# Supplementary Note: Side-Chain Preferences in a Nanobody Interface with UPF0102 Protein A2365_01075

## The target and its site

The target is UPF0102 protein A2365_01075, from the Parcubacteria group; the sequence shown may be one domain of it. The binder is a nanobody, a single antibody domain that reaches its target mainly through three loops, CDR1 to CDR3. Both chains are numbered sequentially as shown.

Target sequence: MDGKKKKNNKKLGKIGEEMAEDFLKKKGYDVVDRNFRTKWGEIDLVCRKKDVIIFVEVKTRIGEKFGLPEDAFNKDKMFRLRRNADAYMAFNAKQFSSYKIEGVCIVMDERELDRARRIDHYEDLN

Starting nanobody: DVQLQESGGGLVQAGGSLRLSCAASGSLSSFYNVGWWRQAPGKEREFVARINDKGGTFLADSVKGRFTISIDSAENTLALQMNRLKPEDTAVYYCFAFGDVTYWGQGTQVTVSS

Here is the predicted structure of the unmutated complex.
Amino acid sequence: MDGKKKKNNKKLGKIGEEMAEDFLKKKGYDVVDRNFRTKWGEIDLVCRKKDVIIFVEVKTRIGEKFGLPEDAFNKDKMFRLRRNADAYMAFNAKQFSSYKIEGVCIVMDERELDRARRIDHYEDLN
Amino acid sequence: DVQLQESGGGLVQAGGSLRLSCAASGSLSSFYNVGWWRQAPGKEREFVARINDKGGTFLADSVKGRFTISIDSAENTLALQMNRLKPEDTAVYYCFAFGDVTYWGQGTQVTVSS
Repeated sequence: MDGKKKKNNKKLGKIGEEMAEDFLKKKGYDVVDRNFRTKWGEIDLVCRKKDVIIFVEVKTRIGEKFGLPEDAFNKDKMFRLRRNADAYMAFNAKQFSSYKIEGVCIVMDERELDRARRIDHYEDLN
Repeated sequence: DVQLQESGGGLVQAGGSLRLSCAASGSLSSFYNVGWWRQAPGKEREFVARINDKGGTFLADSVKGRFTISIDSAENTLALQMNRLKPEDTAVYYCFAFGDVTYWGQGTQVTVSS
């Protein structure tokens, strides 16, 4: 039971990341890295728009949910995202003056779990 | 200290292939990410390919389907197989290892003639 549930969540998460990448590309984002590992975890997507580096956290869920709930981007998650961003900036982003942290929530269709019902984009999580 | 040494660069005709190698003096498996970046004259450094410590690989869209990244743990080498090369692939290619300390190679020139 738990093994199948975790396996399905991993597949859903990967589908959501692909959808988020496509969504961001359509909004003019350059996806320049993904799944970058640090000691604090993983950066889902690293994007660029003009001279700004944008680190994107992707969340995938089934069914409708409104806004940016605290359980999606809580304090602990944001702390790790900032630590990941700082590590990436030190690694290979000295030429950039600034970065942003953004979120993308993929709301999957309850009947077709490979189809998004809605994509929510949160452009200011710093 | 870990030292990274690239080899395998050179001049090749468009449509050809090259295999870059990066020999490391320390264990590549101890890093969170290992991979390749490149820089063409007058251009910004560009991500090419990476393997993370969970075995996941990521390649830039511009090289997907043409380049393959691999690591040989027994030989402690990182490789980039580059097929169907285009003039746009002309650049200095840098090996990197990212961990608590980040190491870069000195780079190897790849030139693709039309």

Structures and binding outcomes alike are computed, not measured, so every effect below is a prediction.

The site centres on a target segment running from V32 to K39. It is rich in positive charge (R34, R37, K39), with one acid, D33, and one exposed aromatic, F36. Beside it lies a helix carrying F91, with N92 just beyond, and E21 and K25 sit on another helix. In the starting model, the binder's CDR1 and CDR2 cover the charged segment, while F96, F98 and T102 of CDR3 and the framework residue W104 gather around F91. Each mutant below is compared with the incumbent, the best design so far, which at first is the starting nanobody.

## CDR1 and the centre of CDR2

The first mutant combines Y32F in CDR1 with F98M in CDR3. The predicted binding outcome, with the incumbent as the point of comparison, is a large loss, and the incumbent stays. Y32 lies against the target's R37, T38 and K39, and F98 against F36, T38 and F91. The mutant's modelled placement is too uncertain to show what replaces these contacts. Methionine gives up an aromatic ring among aromatic neighbours, which may matter, but the pair does not separate the two effects.

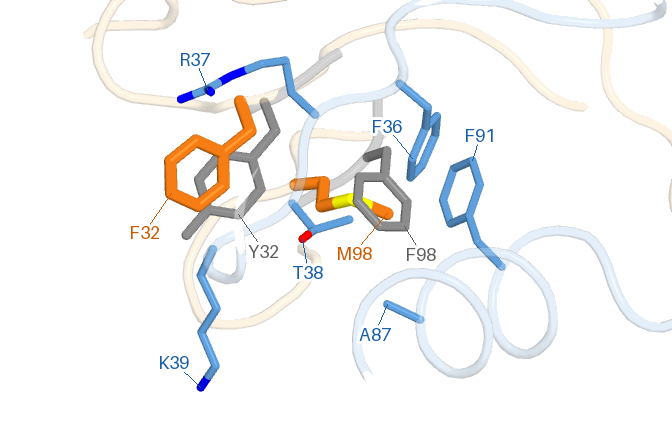
Y32F and F98M near target residues R37, K39, F36 and F91, with the old side chains in gray, the new ones in orange and the target's residues in blue. The close-ups each come from a single predicted structure, whose polar contacts are dashed; the description keeps to bonds found in a majority of the models.

The next mutant carries R50W, in CDR2. Evaluated against the incumbent, the substitution is predicted to hurt binding, and it is not kept. R50 forms a salt bridge with the target's D33, hydrogen-bonds through its side chain to the backbone of R34 and N35, and rests against F36. No reliable pose emerges for W50. Tryptophan is large and uncharged, so the likely cost is the lost charge pairing with D33.

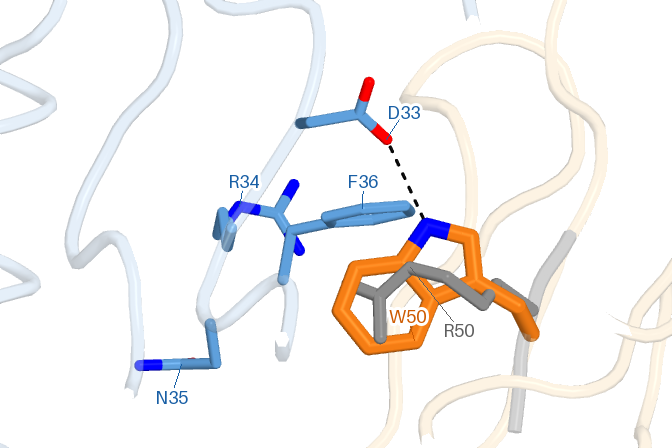
R50W beside target residues D33, R34, N35 and F36.

N33D in CDR1 is then paired with F58W in CDR2. What happens to predicted binding is that it goes down sharply, leaving the incumbent in place. N33 touches the target's F36 and R37 and hydrogen-bonds to the backbone of R37; F58 covers V32, D33 and R34. The model gives no dependable view of either new side chain. Aspartate loses the amide of asparagine and tryptophan is bulkier than phenylalanine, but which change does the harm is unresolved.

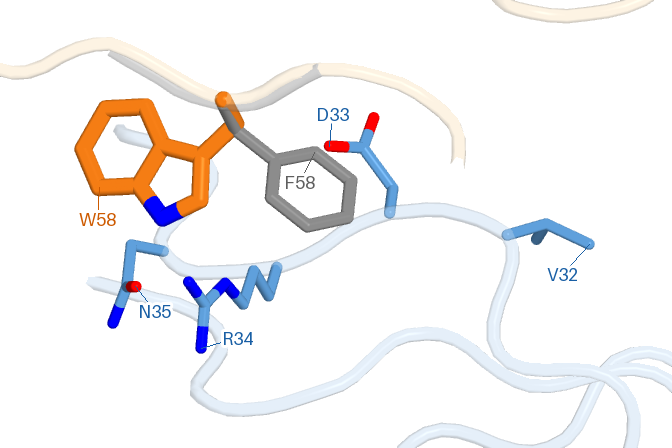
F58W laid onto the earlier design's pose, near target residues V32, D33, R34 and N35.

Another mutant joins Y32S in CDR1 to F96Y in CDR3. The predicted change in binding is a decrease, so neither substitution is carried forward. Y32 spans R37, T38 and K39 of the target, whereas F96 meets only F91. How the mutant would sit is unclear. Serine removes the whole ring of Y32, a plausible reason for the loss, though F96Y may contribute.

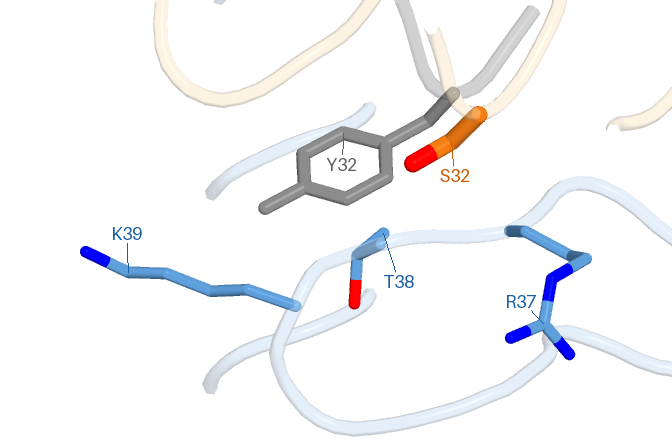
Y32S at the target's R37, T38 and K39.

## CDR2 and the loops beside it

R50V returns to the CDR2 arginine. In terms of binding the target, it presumably makes the binder far inferior to the incumbent, which remains the starting nanobody. The contacts at stake are again the salt bridge with D33, the hydrogen bonds to the backbone of R34 and N35, and the contact with F36. The new pose cannot be trusted in detail, but valine is short and uncharged and cannot pair with D33. Like tryptophan, it removes the positive charge.

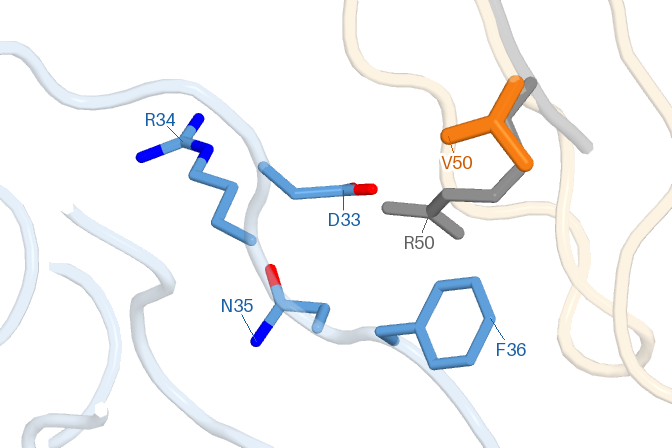
R50V near target residues D33, R34, N35 and F36.

N52Y in CDR2 and T102E in CDR3 are made together. The predicted binding call for the pair is a large loss, and the incumbent stands. N52 hydrogen-bonds through its side chain to the backbone of the target's N35 and lies against R37; T102 touches F91. The mutant's own contacts are not resolved. Tyrosine is much larger than asparagine, and glutamate brings charge to a greasy aromatic, so either could be at fault.

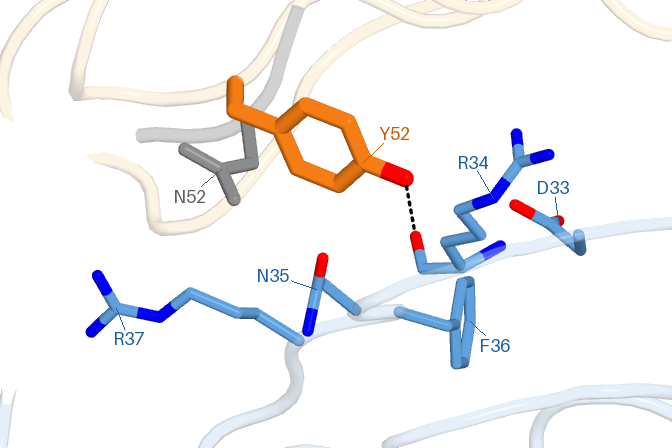
N52Y near target residues N35, F36 and R37.

F98M, already seen in a pair, is now tried alone. The predicted binding outcome, measured against the incumbent, is a large loss, and phenylalanine stays at 98. This residue bridges the two aromatic parts of the site, touching F36 and T38 on one side and F91 on the other. The pose with M98 is uncertain. Methionine is hydrophobic too, so the lost aromatic ring is the likelier problem. By itself this substitution could account for the earlier pair's loss, leaving Y32F unjudged.

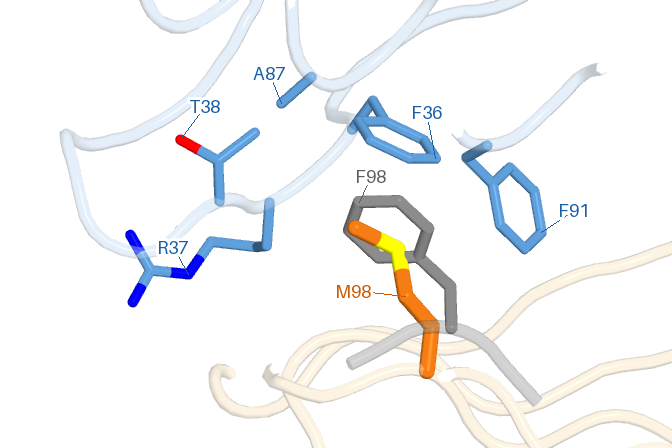
F98M among target residues F36, T38 and F91.

Y32P is also tested alone. Evaluated against the incumbent, it is predicted to hurt binding badly, and Y32 is retained. The tyrosine's contacts with R37, T38 and K39 cannot be followed into the mutant, whose placement is unsettled. Proline has no aromatic ring and also stiffens the chain, so both the lost surface and an altered CDR1 are reasonable suspects.

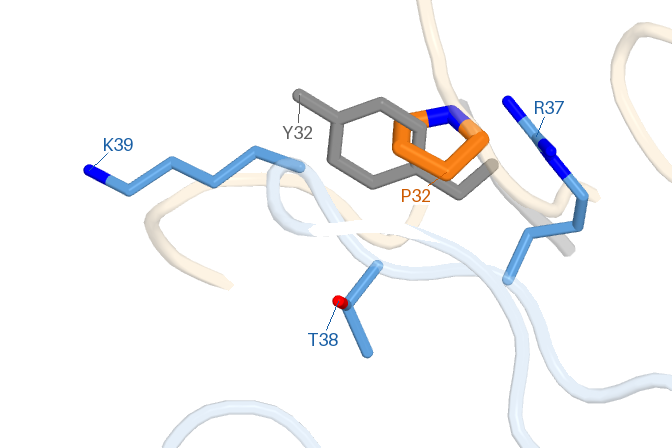
Y32P facing target residues R37, T38 and K39.

N33K places a lysine in CDR1. What happens to binding is a steep predicted fall, and the incumbent is unchanged. N33 contacts F36 and R37 and hydrogen-bonds to the backbone of R37. No firm pose shows where K33 goes. Lysine is longer, lacks the amide and adds positive charge close to the target's R37; any of these may count against it.

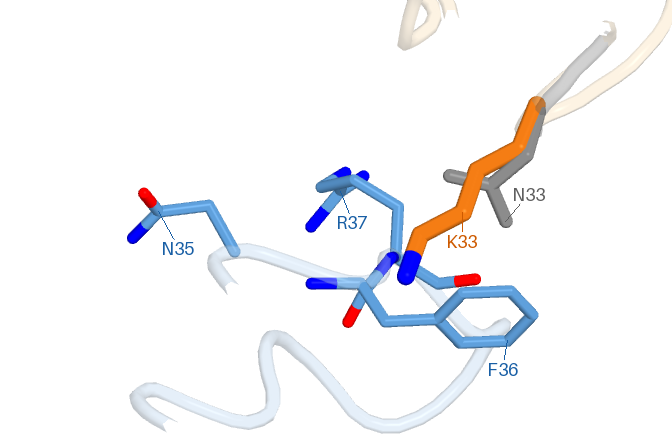
N33K laid onto the earlier design's pose, near target residues N35, F36 and R37.

## CDR3 around F91, with its CDR1 and CDR2 neighbours

F96L and F98W alter two CDR3 aromatics at once. The predicted change in binding is a decrease, and both phenylalanines stay. F96 touches the target's F91, while F98 reaches F36, T38 and F91. The modelled position of the mutant is not dependable. Tryptophan keeps an aromatic character at 98 but is larger, so size may matter there as well; the pair cannot say how much F96L adds.

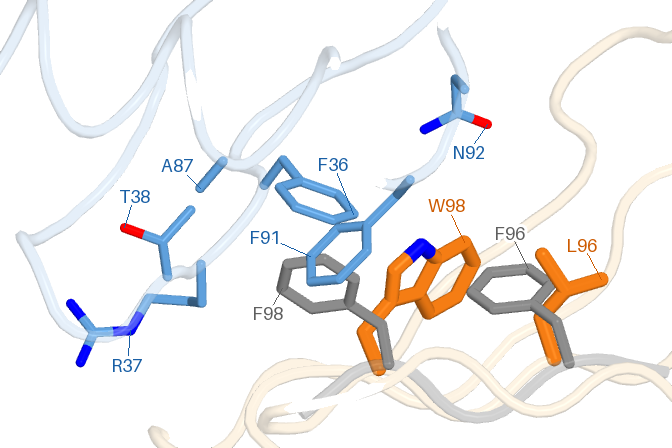
F96L and F98W around target residues F36, T38 and F91.

N33Y and N52Q change two asparagines, one in CDR1 and one in CDR2. In terms of binding the target, the pair presumably makes the binder far inferior to the incumbent, which is kept. Both asparagines hydrogen-bond to the target's backbone, N33 at R37 and N52 at N35, and both lie against R37. What the mutant does instead is not clear. Tyrosine is far bulkier and glutamine is longer, so a compact fit may be lost, but the blame cannot be divided.

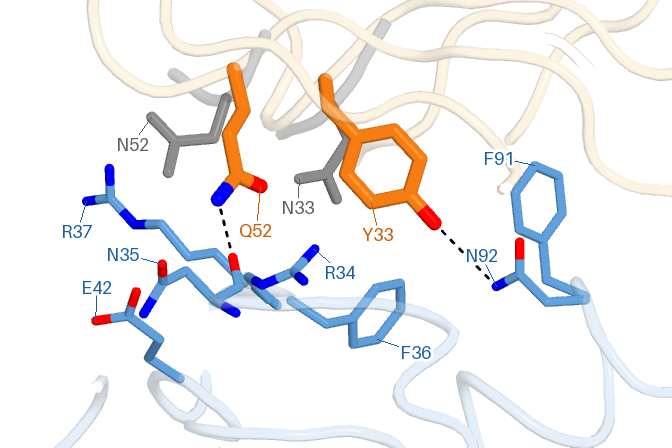
N33Y and N52Q near target residues N35, F36 and R37.

R50E in CDR2 is combined with F98N in CDR3. The predicted binding call is a large loss, and the pair is dropped. R50 pairs with D33, and F98 contacts F36, T38 and F91. The replacement contacts remain unknown. Glutamate would set negative charge against the negative D33, and asparagine would put a polar group among aromatics. Both look unfavorable, though neither is isolated.

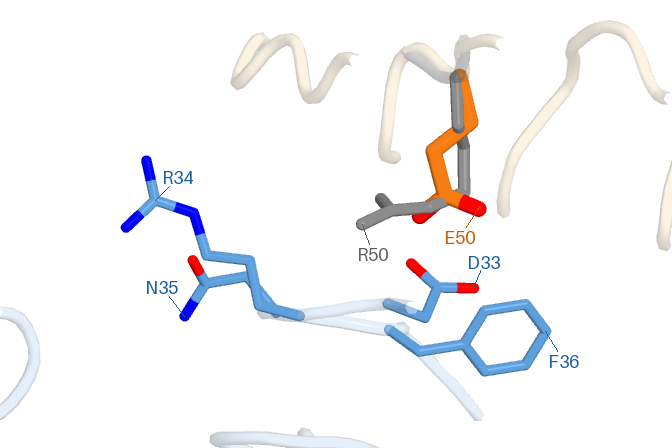
R50E laid onto the earlier design's pose, near target residues D33, R34, N35 and F36.

F58Y in CDR2 and F96S in CDR3 come next as a pair. The predicted binding outcome, with the incumbent as the point of comparison, is a gain, and this mutant becomes the new incumbent. Y58 now lies against R34 and N35 rather than V32, D33 and R34, and S96 makes only marginal contact with F91. Elsewhere, W37 reaches F91, F47 meets D33, and D61 adds a salt bridge with R34, while R50 loses its hydrogen bond to the backbone of N35. A small polar residue at 96 seems tolerable, perhaps because other side chains cover F91, but the gain belongs to the pair.

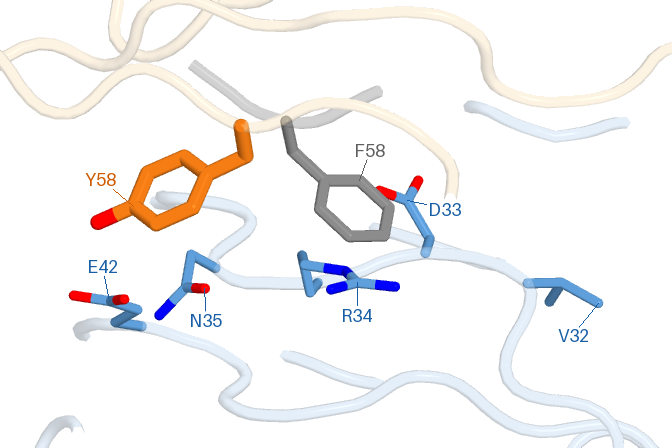
F58Y near target residues V32, D33, R34 and N35.

On this new incumbent, Y32P is joined by F98Y. Evaluated together, they are predicted to hurt binding badly, and Y58 and S96 go forward without them. The contacts of Y32 with R37, T38 and K39, and of F98 with F36, T38 and F91, have no clear successors. Y32P did similar harm alone in the earlier background, so it may suffice here; F98Y, which adds a polar hydroxyl, stays unjudged.

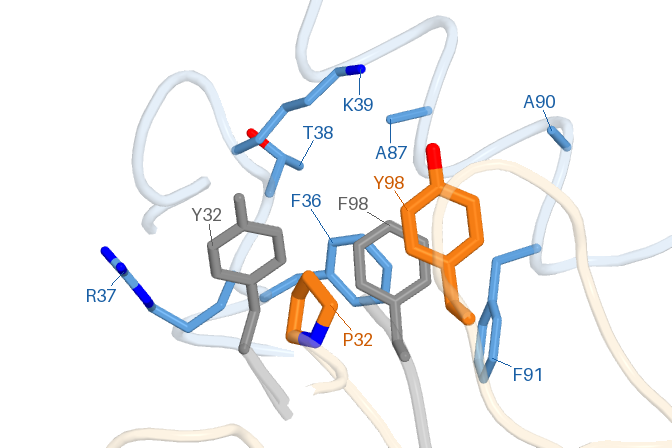
Y32P and F98Y near target residues F36, R37, K39 and F91.

## Charged and polar contacts with D33 and R37

R50K exchanges one positively charged CDR2 residue for another. What happens to binding is that it is predicted to go up, and K50 joins Y58 and S96 in the incumbent. K50 keeps the salt bridge with D33 and the hydrogen bond to the backbone of R34, but gives up the contact with F36. Elsewhere, the binder's E44 gains a hydrogen bond to the target's Q95. Retained charge explains why lysine is tolerated; why it should surpass arginine is not evident from the contacts.

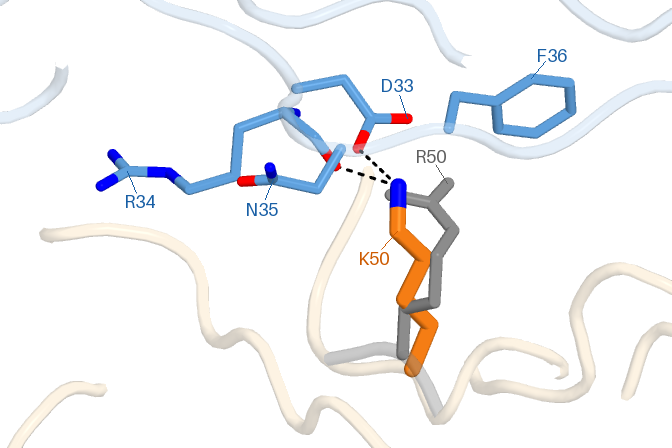
R50K beside target residues D33, R34, N35 and F36.

N33E brings a negative charge to CDR1. The predicted change in binding is a large decrease, and N33 stays. Its contacts with F36 and R37, including the hydrogen bond to the backbone of R37, cannot be traced in the mutant. Glutamate might be expected to attract R37, so charge alone does not explain the loss. The extra length and missing amide are more likely causes, in keeping with N33K.

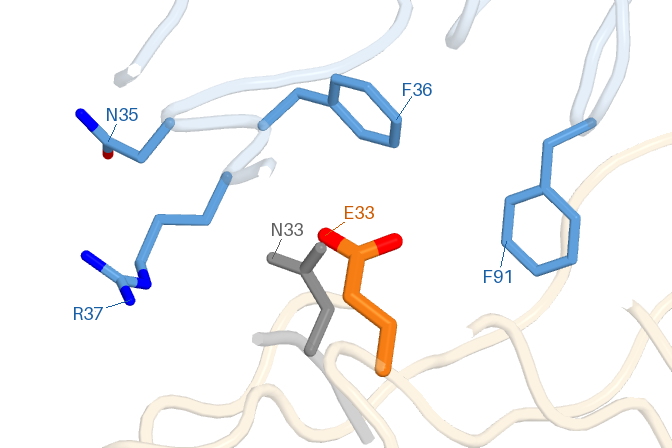
N33E near target residues N35, F36 and R37.

D53G removes a CDR2 side chain. In terms of binding the target, it presumably makes the binder far inferior to the incumbent, so D53 is kept. The aspartate forms a salt bridge with R37 and lies against it. Although the mutant's pose is unsettled, glycine has no side chain with which to make that pairing, which probably accounts for much of the loss.

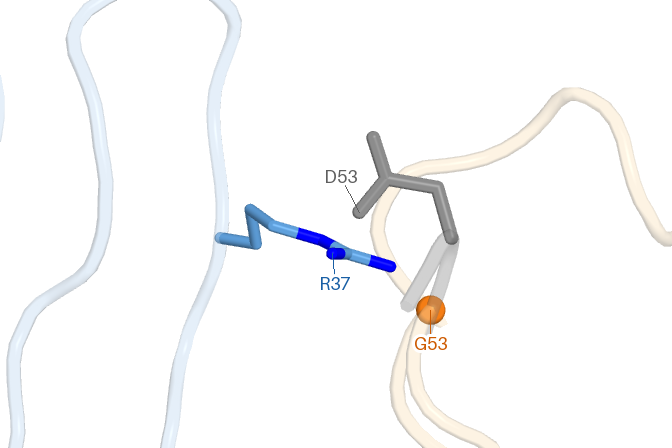
D53G at target residue R37.

Y32P is tested by itself in the incumbent carrying K50, Y58 and S96. The predicted binding call is a large loss, and Y32 remains. The tyrosine still covers R37, T38 and K39 before the change, and no trustworthy arrangement appears after it. The repeated result suggests that the three accepted substitutions do not offset the missing ring or proline's effect on the loop.

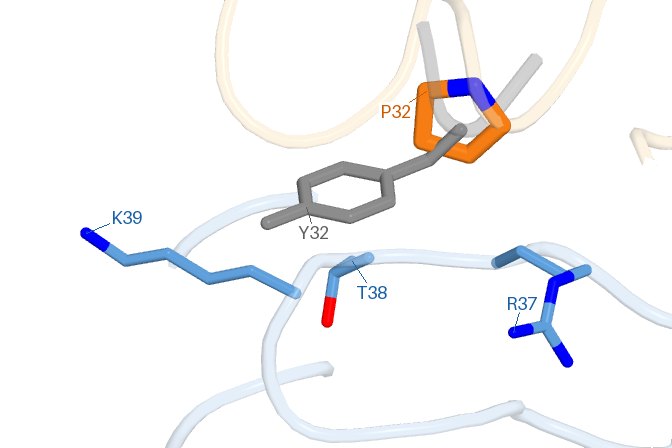
Y32P in the later background, near target residues R37, T38 and K39.

## The resulting interface

The best design overall carries F58Y, F96S and R50K, and its predicted binding is far better than that of the starting nanobody. In its confident modelled interface, E44 also forms a salt bridge with the target's R48, and D61 forms salt bridges with K25 and R34.

Best design: DVQLQESGGGLVQAGGSLRLSCAASGSLSSFYNVGWWRQAPGKEREFVAKINDKGGTYLADSVKGRFTISIDSAENTLALQMNRLKPEDTAVYYCSAFGDVTYWGQGTQVTVSS

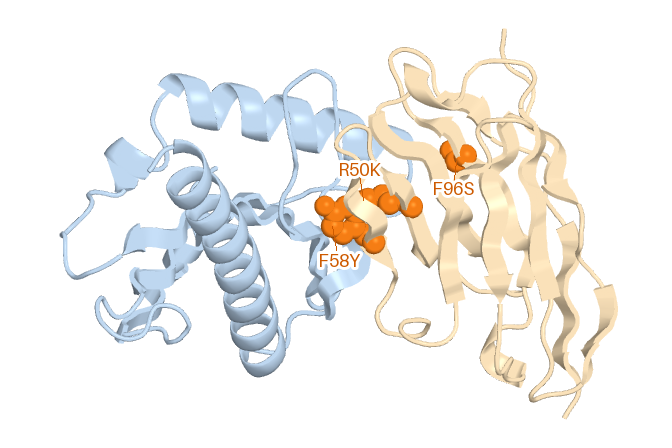
The whole complex, with the target in pale blue, the binder in pale orange, and the side chains that differ from the start, at 50, 58 and 96, as orange spheres.

## What this target wants from a binder

The predictions favor a binder that matches the charges of the V32 to K39 segment and keeps an aromatic contact between F36 and F91. Position 50 wants a positive charge to face D33: lysine does best, arginine serves, and tryptophan and valine lose; glutamate also loses, though only in a pair. Position 53 wants an acid for R37, since glycine fares badly.

Position 33 favors asparagine, small and able to hydrogen-bond to the backbone of R37. Lysine and glutamate both fail alone, so neither sign of charge rescues a longer side chain. Position 32 favors tyrosine and should not be proline; serine is doubtful, and phenylalanine is unresolved. Position 98 favors phenylalanine over methionine, while tryptophan, tyrosine and asparagine appear only in losing pairs.

Other lessons are softer. Tyrosine at 58 and serine at 96 are favored together, with neither credited alone, and tryptophan at 58 is suspect. Asparagine at 52 and threonine at 102 look worth keeping, though their replacements were never tested singly. Above all, the predictions advise against removing the charge that faces D33 or R37, or crowding the compact contacts around R37.